# Swaps in a minibinder against a DMP19 domain protein

The target was a DNA mimic protein DMP19 C-terminal domain-containing protein from Desulfobacterales.

Target sequence: MSDDINELLDETFDFCIEQLEEAGDDVFRLSTPIQTVLTVYNAQGIIDNGGFQYFFENDFPQTPPYSFFSDAYRRIGAECAADNIDKAARLFGFENPHLDMEKRQRFLDEISEDEANEDSLFHRLGDEICGDDSVFEKLADYIKQNIQYFRKNNN

Its site was mostly helical, mixing acidic side chains with aromatic and aliphatic ones. A 66-residue minibinder faced it, mainly through helices 1 and 3.

Starting binder: MIDYSKLSIEEKESRARGAAKRLFKAGPDNFDEDDFDELEELLELLGNERFLRSIRFFKKFRKKKQ

The two are predicted to dock like this:
Amino acid sequence: MSDDINELLDETFDFCIEQLEEAGDDVFRLSTPIQTVLTVYNAQGIIDNGGFQYFFENDFPQTPPYSFFSDAYRRIGAECAADNIDKAARLFGFENPHLDMEKRQRFLDEISEDEANEDSLFHRLGDEICGDDSVFEKLADYIKQNIQYFRKNNN
Amino acid sequence: MIDYSKLSIEEKESRARGAAKRLFKAGPDNFDEDDFDELEELLELLGNERFLRSIRFFKKFRKKKQ
Repeated sequence: MSDDINELLDETFDFCIEQLEEAGDDVFRLSTPIQTVLTVYNAQGIIDNGGFQYFFENDFPQTPPYSFFSDAYRRIGAECAADNIDKAARLFGFENPHLDMEKRQRFLDEISEDEANEDSLFHRLGDEICGDDSVFEKLADYIKQNIQYFRKNNN
Repeated sequence: MIDYSKLSIEEKESRARGAAKRLFKAGPDNFDEDDFDELEELLELLGNERFLRSIRFFKKFRKKKQ
């Protein structure tokens, strides 16, 4: 991935963090494009470093449902990634997995003890998007298409 | 105090995975600051700028303020 794309992504994320701070750390007060950048950048950063194990082990700020993440991936055109997040969230097999860290951890511990751990459907769904530069390329395109949201307003 | 710069890339990555696992399992309200500091330093040495930003975002949501 080019240095220009990486620079755009990192600088835009840093801007979005500043906006979050000005909004009192409440993601839901931010515009949809800023929410999208914060959500996809962070989620993909975690997935690239620990797959769906890390992503689903983690409690995210304000504990949104996993559809919050898949919707953000769909907004940037990463539909396969969005579908895989939804499929994996359903594999927990209980309602509202985003609200029950203890039950999520039990499920994750069980699939880690499986002899075919690396081959489980849960891990394969994450492996399909782990290290997938196309997600960050789509996020960069989304930023360019919505550039007015990532600049300070002038008067 | 460990001199992380002397570790191999594989050792840095292994320690970073351990610190990250402990960090995420504890959650933003209960993690050990020493685990965060270790992870932050290792990610800086590894040049993993995206994960570094992600863990700083994670820490930002410590519930403490009100």

All structures and binding effects here are computed estimates, still unconfirmed by experiment. Each step was compared with the current lead, initially the starting binder. Target residues are labeled as such; all others belong to the binder.

## Step 1: K25R

K25R, in helix 1, was computed to be strongly favorable and became the current lead. Lysine had only rested against target Q105. Arginine added hydrogen bonds to that residue and a salt bridge to target D109, probably helped by its longer reach and broad guanidinium group.

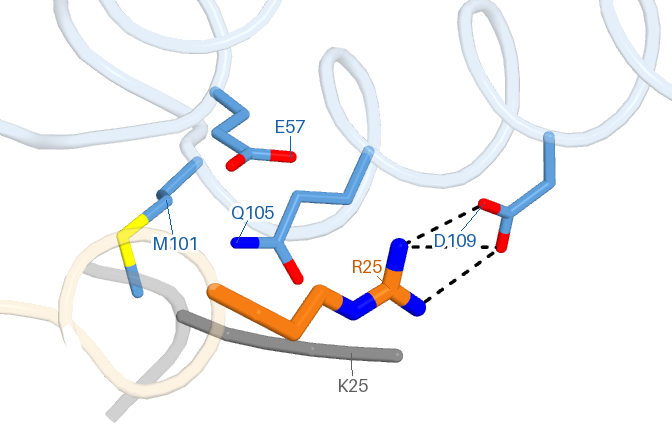
K25R near target Q105 and D109, with the old side chain gray, the new one orange and target residues blue. In every panel, a dashed line is a polar contact in that particular model; the text goes by what most predictions agree on, which may be fewer bonds.

## Step 2: F24N, R50W, F58K

Together, F24N, R50W and F58K were computed to be strongly unfavorable. No reliable binding arrangement emerged. The swaps removed F24's ring from target I46 and Y54, R50's charge from target D10, and F58's ring from target N58, so no single cause could be assigned.

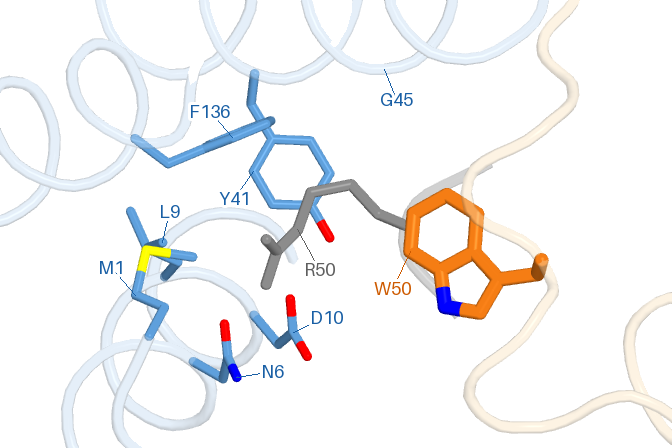
R50W, overlaid on the earlier pose, near target N6, D10, Y41 and F136.

## Step 3: A20K, R53K, K59R

The computed effect of A20K, R53K and K59R was neutral, and they were not kept. K20 added a hydrogen bond to the backbone of target N49. K53 preserved packing on target F13 and Y41 and the salt bridge to target D14, but lost the bridge to target D10. Position 59 made no lasting contact.

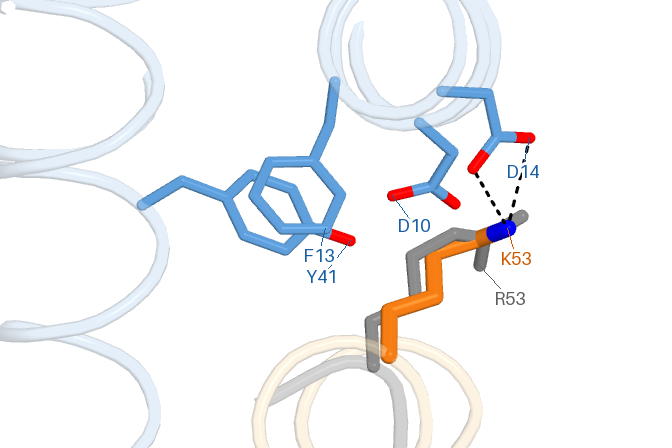
R53K beside target D10, F13, D14 and Y41.

## Step 4: K21L, F24L, F57Q

Combining K21L, F24L and F57Q was computed to be highly unfavorable. L21 lost a backbone hydrogen bond to target Y54, and L24 held only that tyrosine. F57 had spanned target F13, I17, N42 and P61, whereas Q57 reached just target I17. Reduced nonpolar coverage likely contributed.

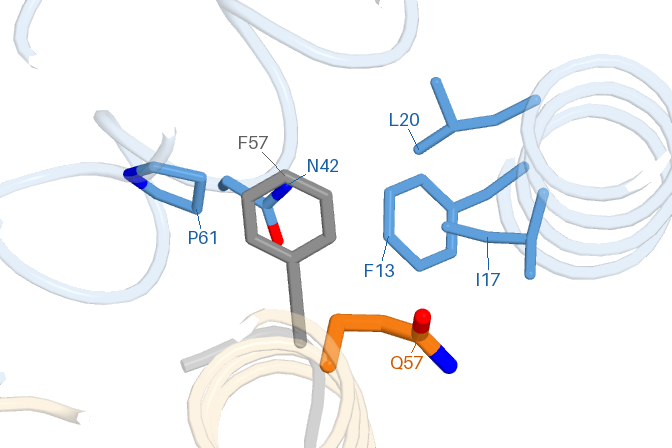
F57Q among target F13, I17, L20, N42 and P61.

## Step 5: E49R, R50M, R53Q

E49R, R50M and R53Q, all in helix 3, came out as unfavorable in the calculation. M50 and Q53 still lay against target aromatic rings, but the salt bridges from these positions to target D10 and D14 vanished. A new bridge from R49 to target D10 apparently could not compensate.

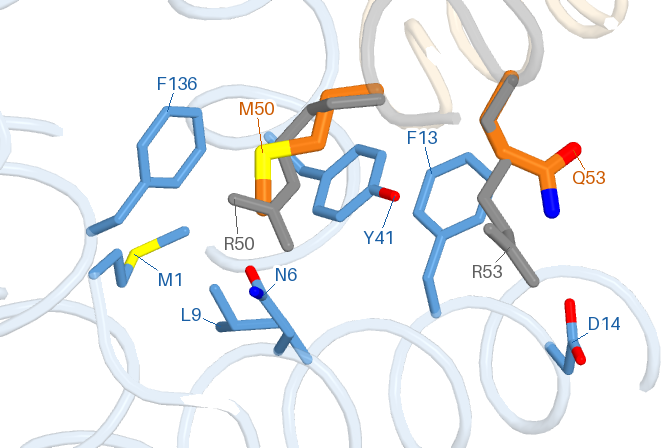
R50M and R53Q near target F13, D14, Y41 and F136.

## Step 6: R50V, F51L, F57G

For R50V, F51L and F57G, the computed change was sharply unfavorable. The binder's placement became uncertain. Valine could not replace R50's pairing with target D10, leucine displaced a ring lying on target N49 and Y54, and glycine left nothing to cover target F13 and I17. Any of these could have mattered.

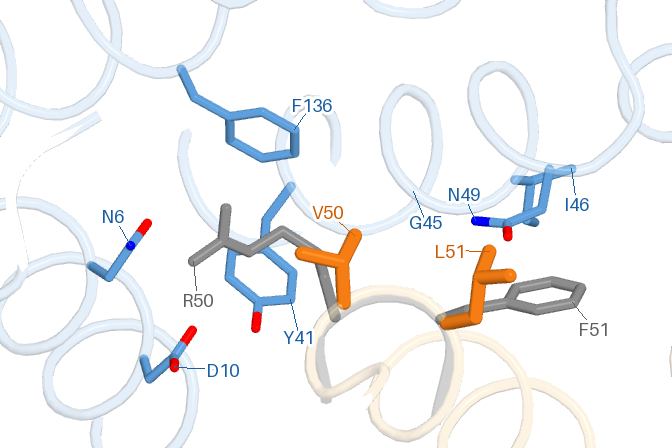
R50V and F51L, overlaid on the earlier pose, near target D10, Y41 and N49.

## Step 7: R25M, R53S, F61Q

The set R25M, R53S and F61Q was computed to be very unfavorable. It gave no dependable model of the complex. Gone were the charges that had paired with target D109, D10 and D14, along with the ring against target L20 and P61.

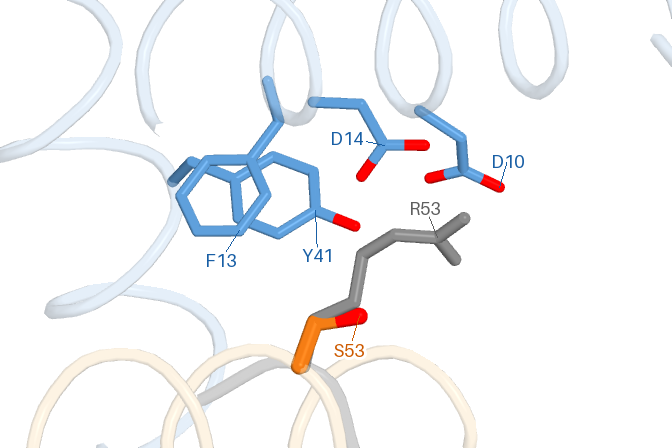
R53S near target D10, F13, D14 and Y41.

## Step 8: F24V, S54M, F58V

With F24V, S54M and F58V, predicted binding shifted in a strongly unfavorable direction. New contacts could not be read with confidence. Short valines replaced the rings that had touched target N58, and methionine replaced the hydroxyl bonded to target N42, perhaps disturbing the fit between the helices and the site.

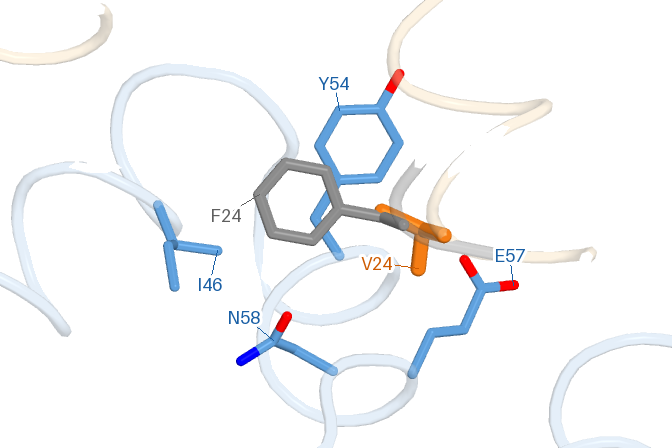
F24V near target I46, Y54, E57 and N58.

## Step 9: R50W, S54Y, K60H

R50W, S54Y and K60H were computed to be markedly unfavorable. Both new aromatics at 50 and 54 packed against target N42 and I46. However, W50 gave up the polar links to target N6 and D10, and H60 lost the salt bridges to target E21 and D25. Added bulk seemed a poor trade for charge pairing.

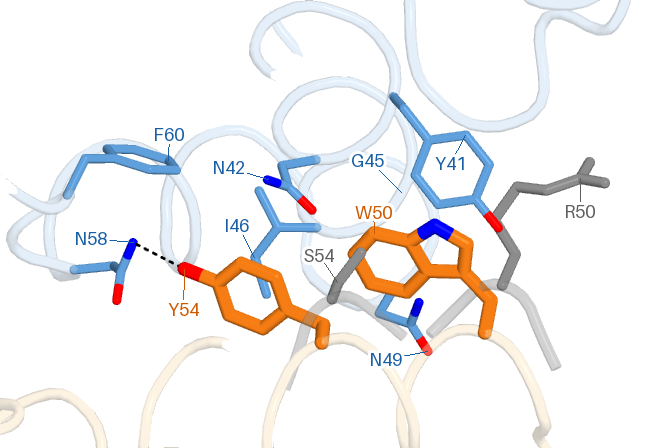
R50W and S54Y near target Y41, N42, G45, I46 and N58.

## Step 10: S54V, F58K, K63D

S54V, F58K and K63D were computed to be favorable, and all entered the current lead. Position 54 exchanged its hydrogen bond to target N42 for packing on target Y41, G45 and I46, a patch plausibly suited to a compact nonpolar group. K58 hydrogen-bonded to target N58, where phenylalanine had only packed. Loop residue D63 had no stable contact. The individual contributions were not separated.

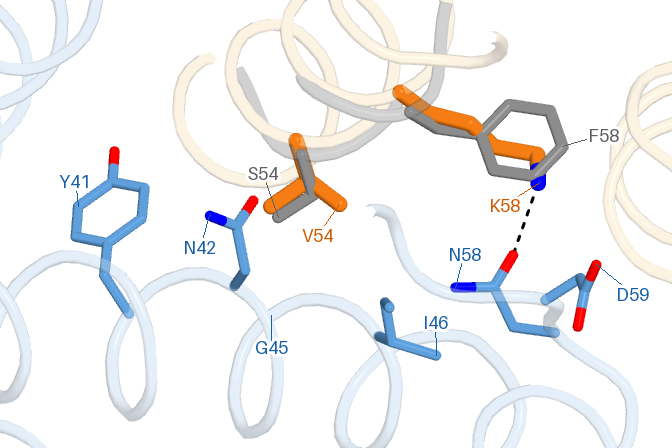
S54V and F58K near target Y41, G45, I46 and N58.

## Step 11: F24Q

On its own, F24Q was computed to be strongly unfavorable. Glutamine stayed on target Y54 but lost target I46 and N58, while A20, R25 and V54 also shed packing contacts. The phenyl ring therefore appeared to seat its neighbors as well as cover hydrophobic surface.

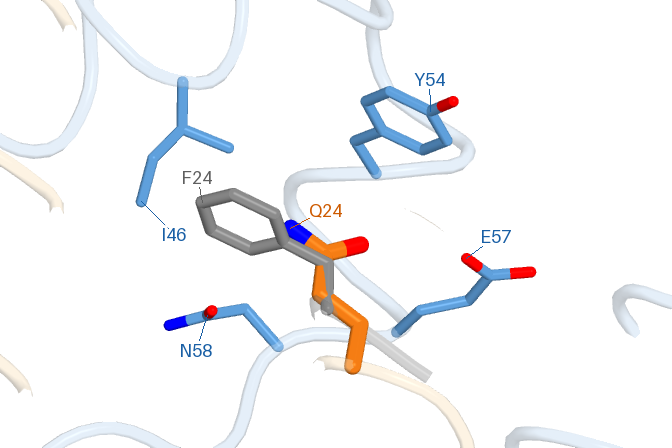
F24Q beside target I46, Y54, E57 and N58.

## Step 12: R17M, R25T, K58Y

The calculation found R17M, R25T and K58Y heavily unfavorable. M17 retained the backbone hydrogen bond to target Y54. Short, neutral T25 merely packed on target E57, losing target Q105 and the salt bridges to target E57 and D109. Y58 replaced the hydrogen bond to target N58 with packing.

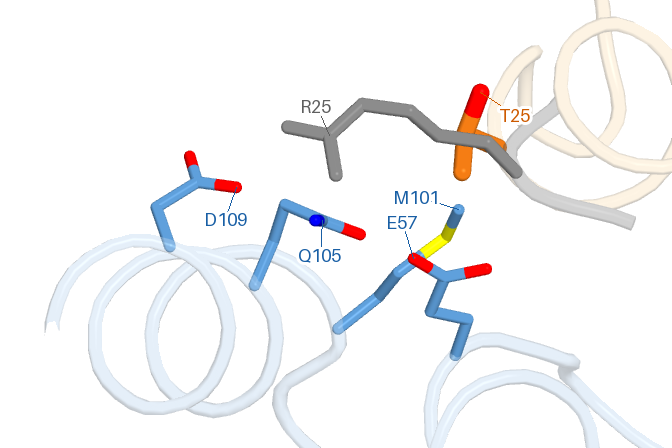
R25T near target E57, M101, Q105 and D109.

## Step 13: R50Q, F57V, K64L

An unfavorable change was computed for R50Q, F57V and K64L. Q50 kept its packing on target Y41 and F136 but not arginine's polar bonds. V57 reached only target F13, and L64 lost the salt bridge to target D25. Both charge pairing and nonpolar coverage had thinned.

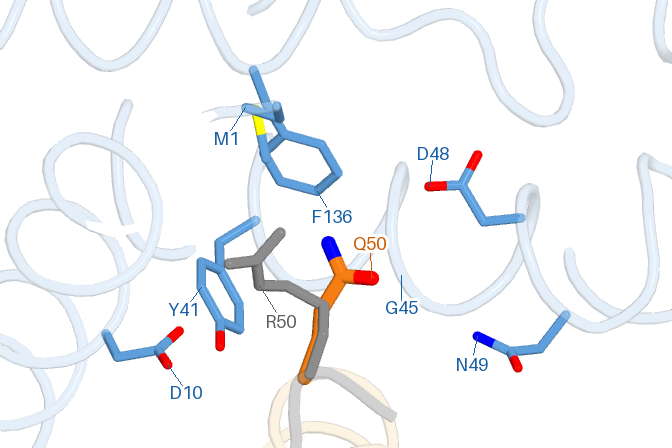
R50Q near target D10, Y41 and F136.

## Step 14: F61L

F61L left predicted binding essentially unchanged and was not adopted. Leucine kept target P61 but let go of target I17, L20, E21 and D25. Those contacts near the end of helix 3 may have contributed little.

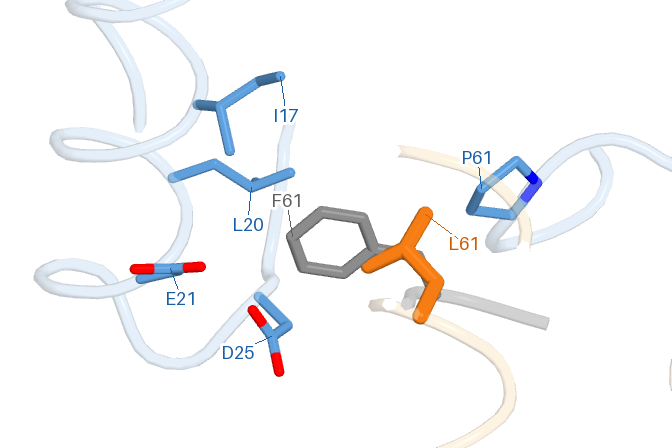
F61L near target I17, L20, E21, D25 and P61.

## Step 15: K64R

K64R was computed to be neutral, so the current lead stood. Arginine lost lysine's packing and salt bridge with target D25, suggesting that this loop contact was dispensable.

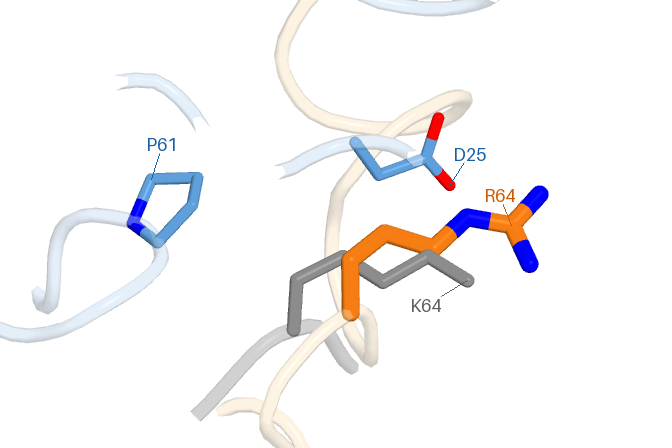
K64R near target D25 and P61.

## Step 16: I9K, R25K, K58F

As a group, I9K, R25K and K58F were computed to be unfavorable. Position 9 stayed clear of the target. K25 still paired with target D109 but lost the bridge to target E57 and the hydrogen bond to target Q105, consistent with step 1. F58 traded its hydrogen bond for packing on target I46, F60 and P61.

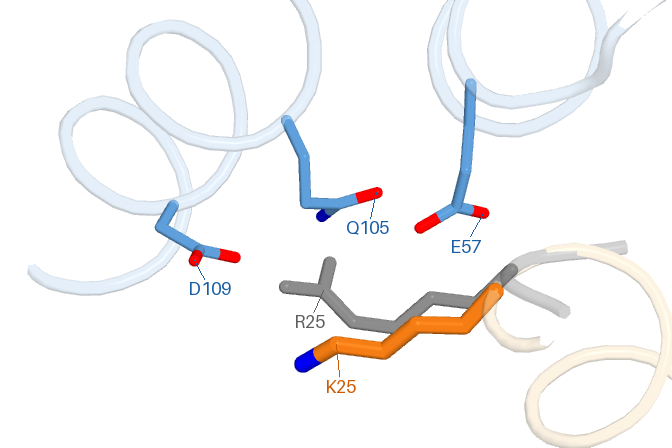
R25K beside target E57, Q105 and D109.

## Step 17: S14A, K21S, K64R

S14A, K21S and K64R were computed to be favorable and joined the current lead. Neither A14 nor R64 steadily touched the target, and S21 kept the backbone hydrogen bond to target Y54. The contacts did not explain the gain. K64R alone had been neutral, which pointed to the helix 1 swaps or the combination.

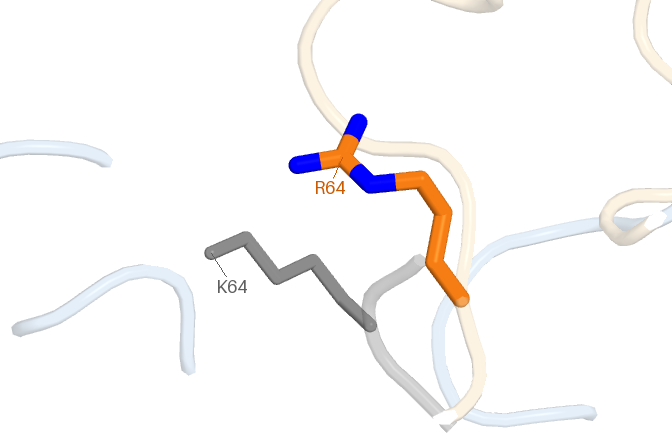
K64R, with the old binder overlaid on the new pose and no target residue close enough to draw.

## What the target wants

The step 17 design was the best overall, with a confidently modelled interface and far better predicted binding than the start. It carried S14A, K21S, K25R, S54V, F58K, K63D and K64R.

Final binder: MIDYSKLSIEEKEARARGAASRLFRAGPDNFDEDDFDELEELLELLGNERFLRVIRFKKKFRDRKQ

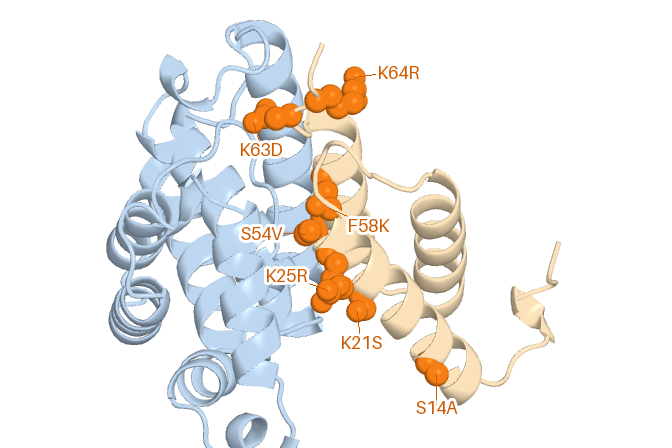
The final complex, with the target pale blue, the binder pale orange and side chains changed from the start as orange spheres.

In helix 1, the predictions favored phenylalanine at 24, against target I46, Y54 and N58, and arginine at 25, reaching target Q105 and D109. Single swaps supported both choices.

In helix 3, the evidence came mostly from grouped swaps. The predictions favored positive side chains at 50, 53 and 60, facing target D10, D14 and E21, and a broad ring at 57, over target F13 and I17. They also favored compact, nonpolar V54 together with hydrogen-bonding K58. Positions 61 and 64 tolerated conservative replacements.

The changes to avoid, by these predictions, were smaller or polar residues at 24 and 57, loss of positive charge at 25, 50 or 53, and bulky aromatics at 50 and 54 introduced at the expense of salt bridges.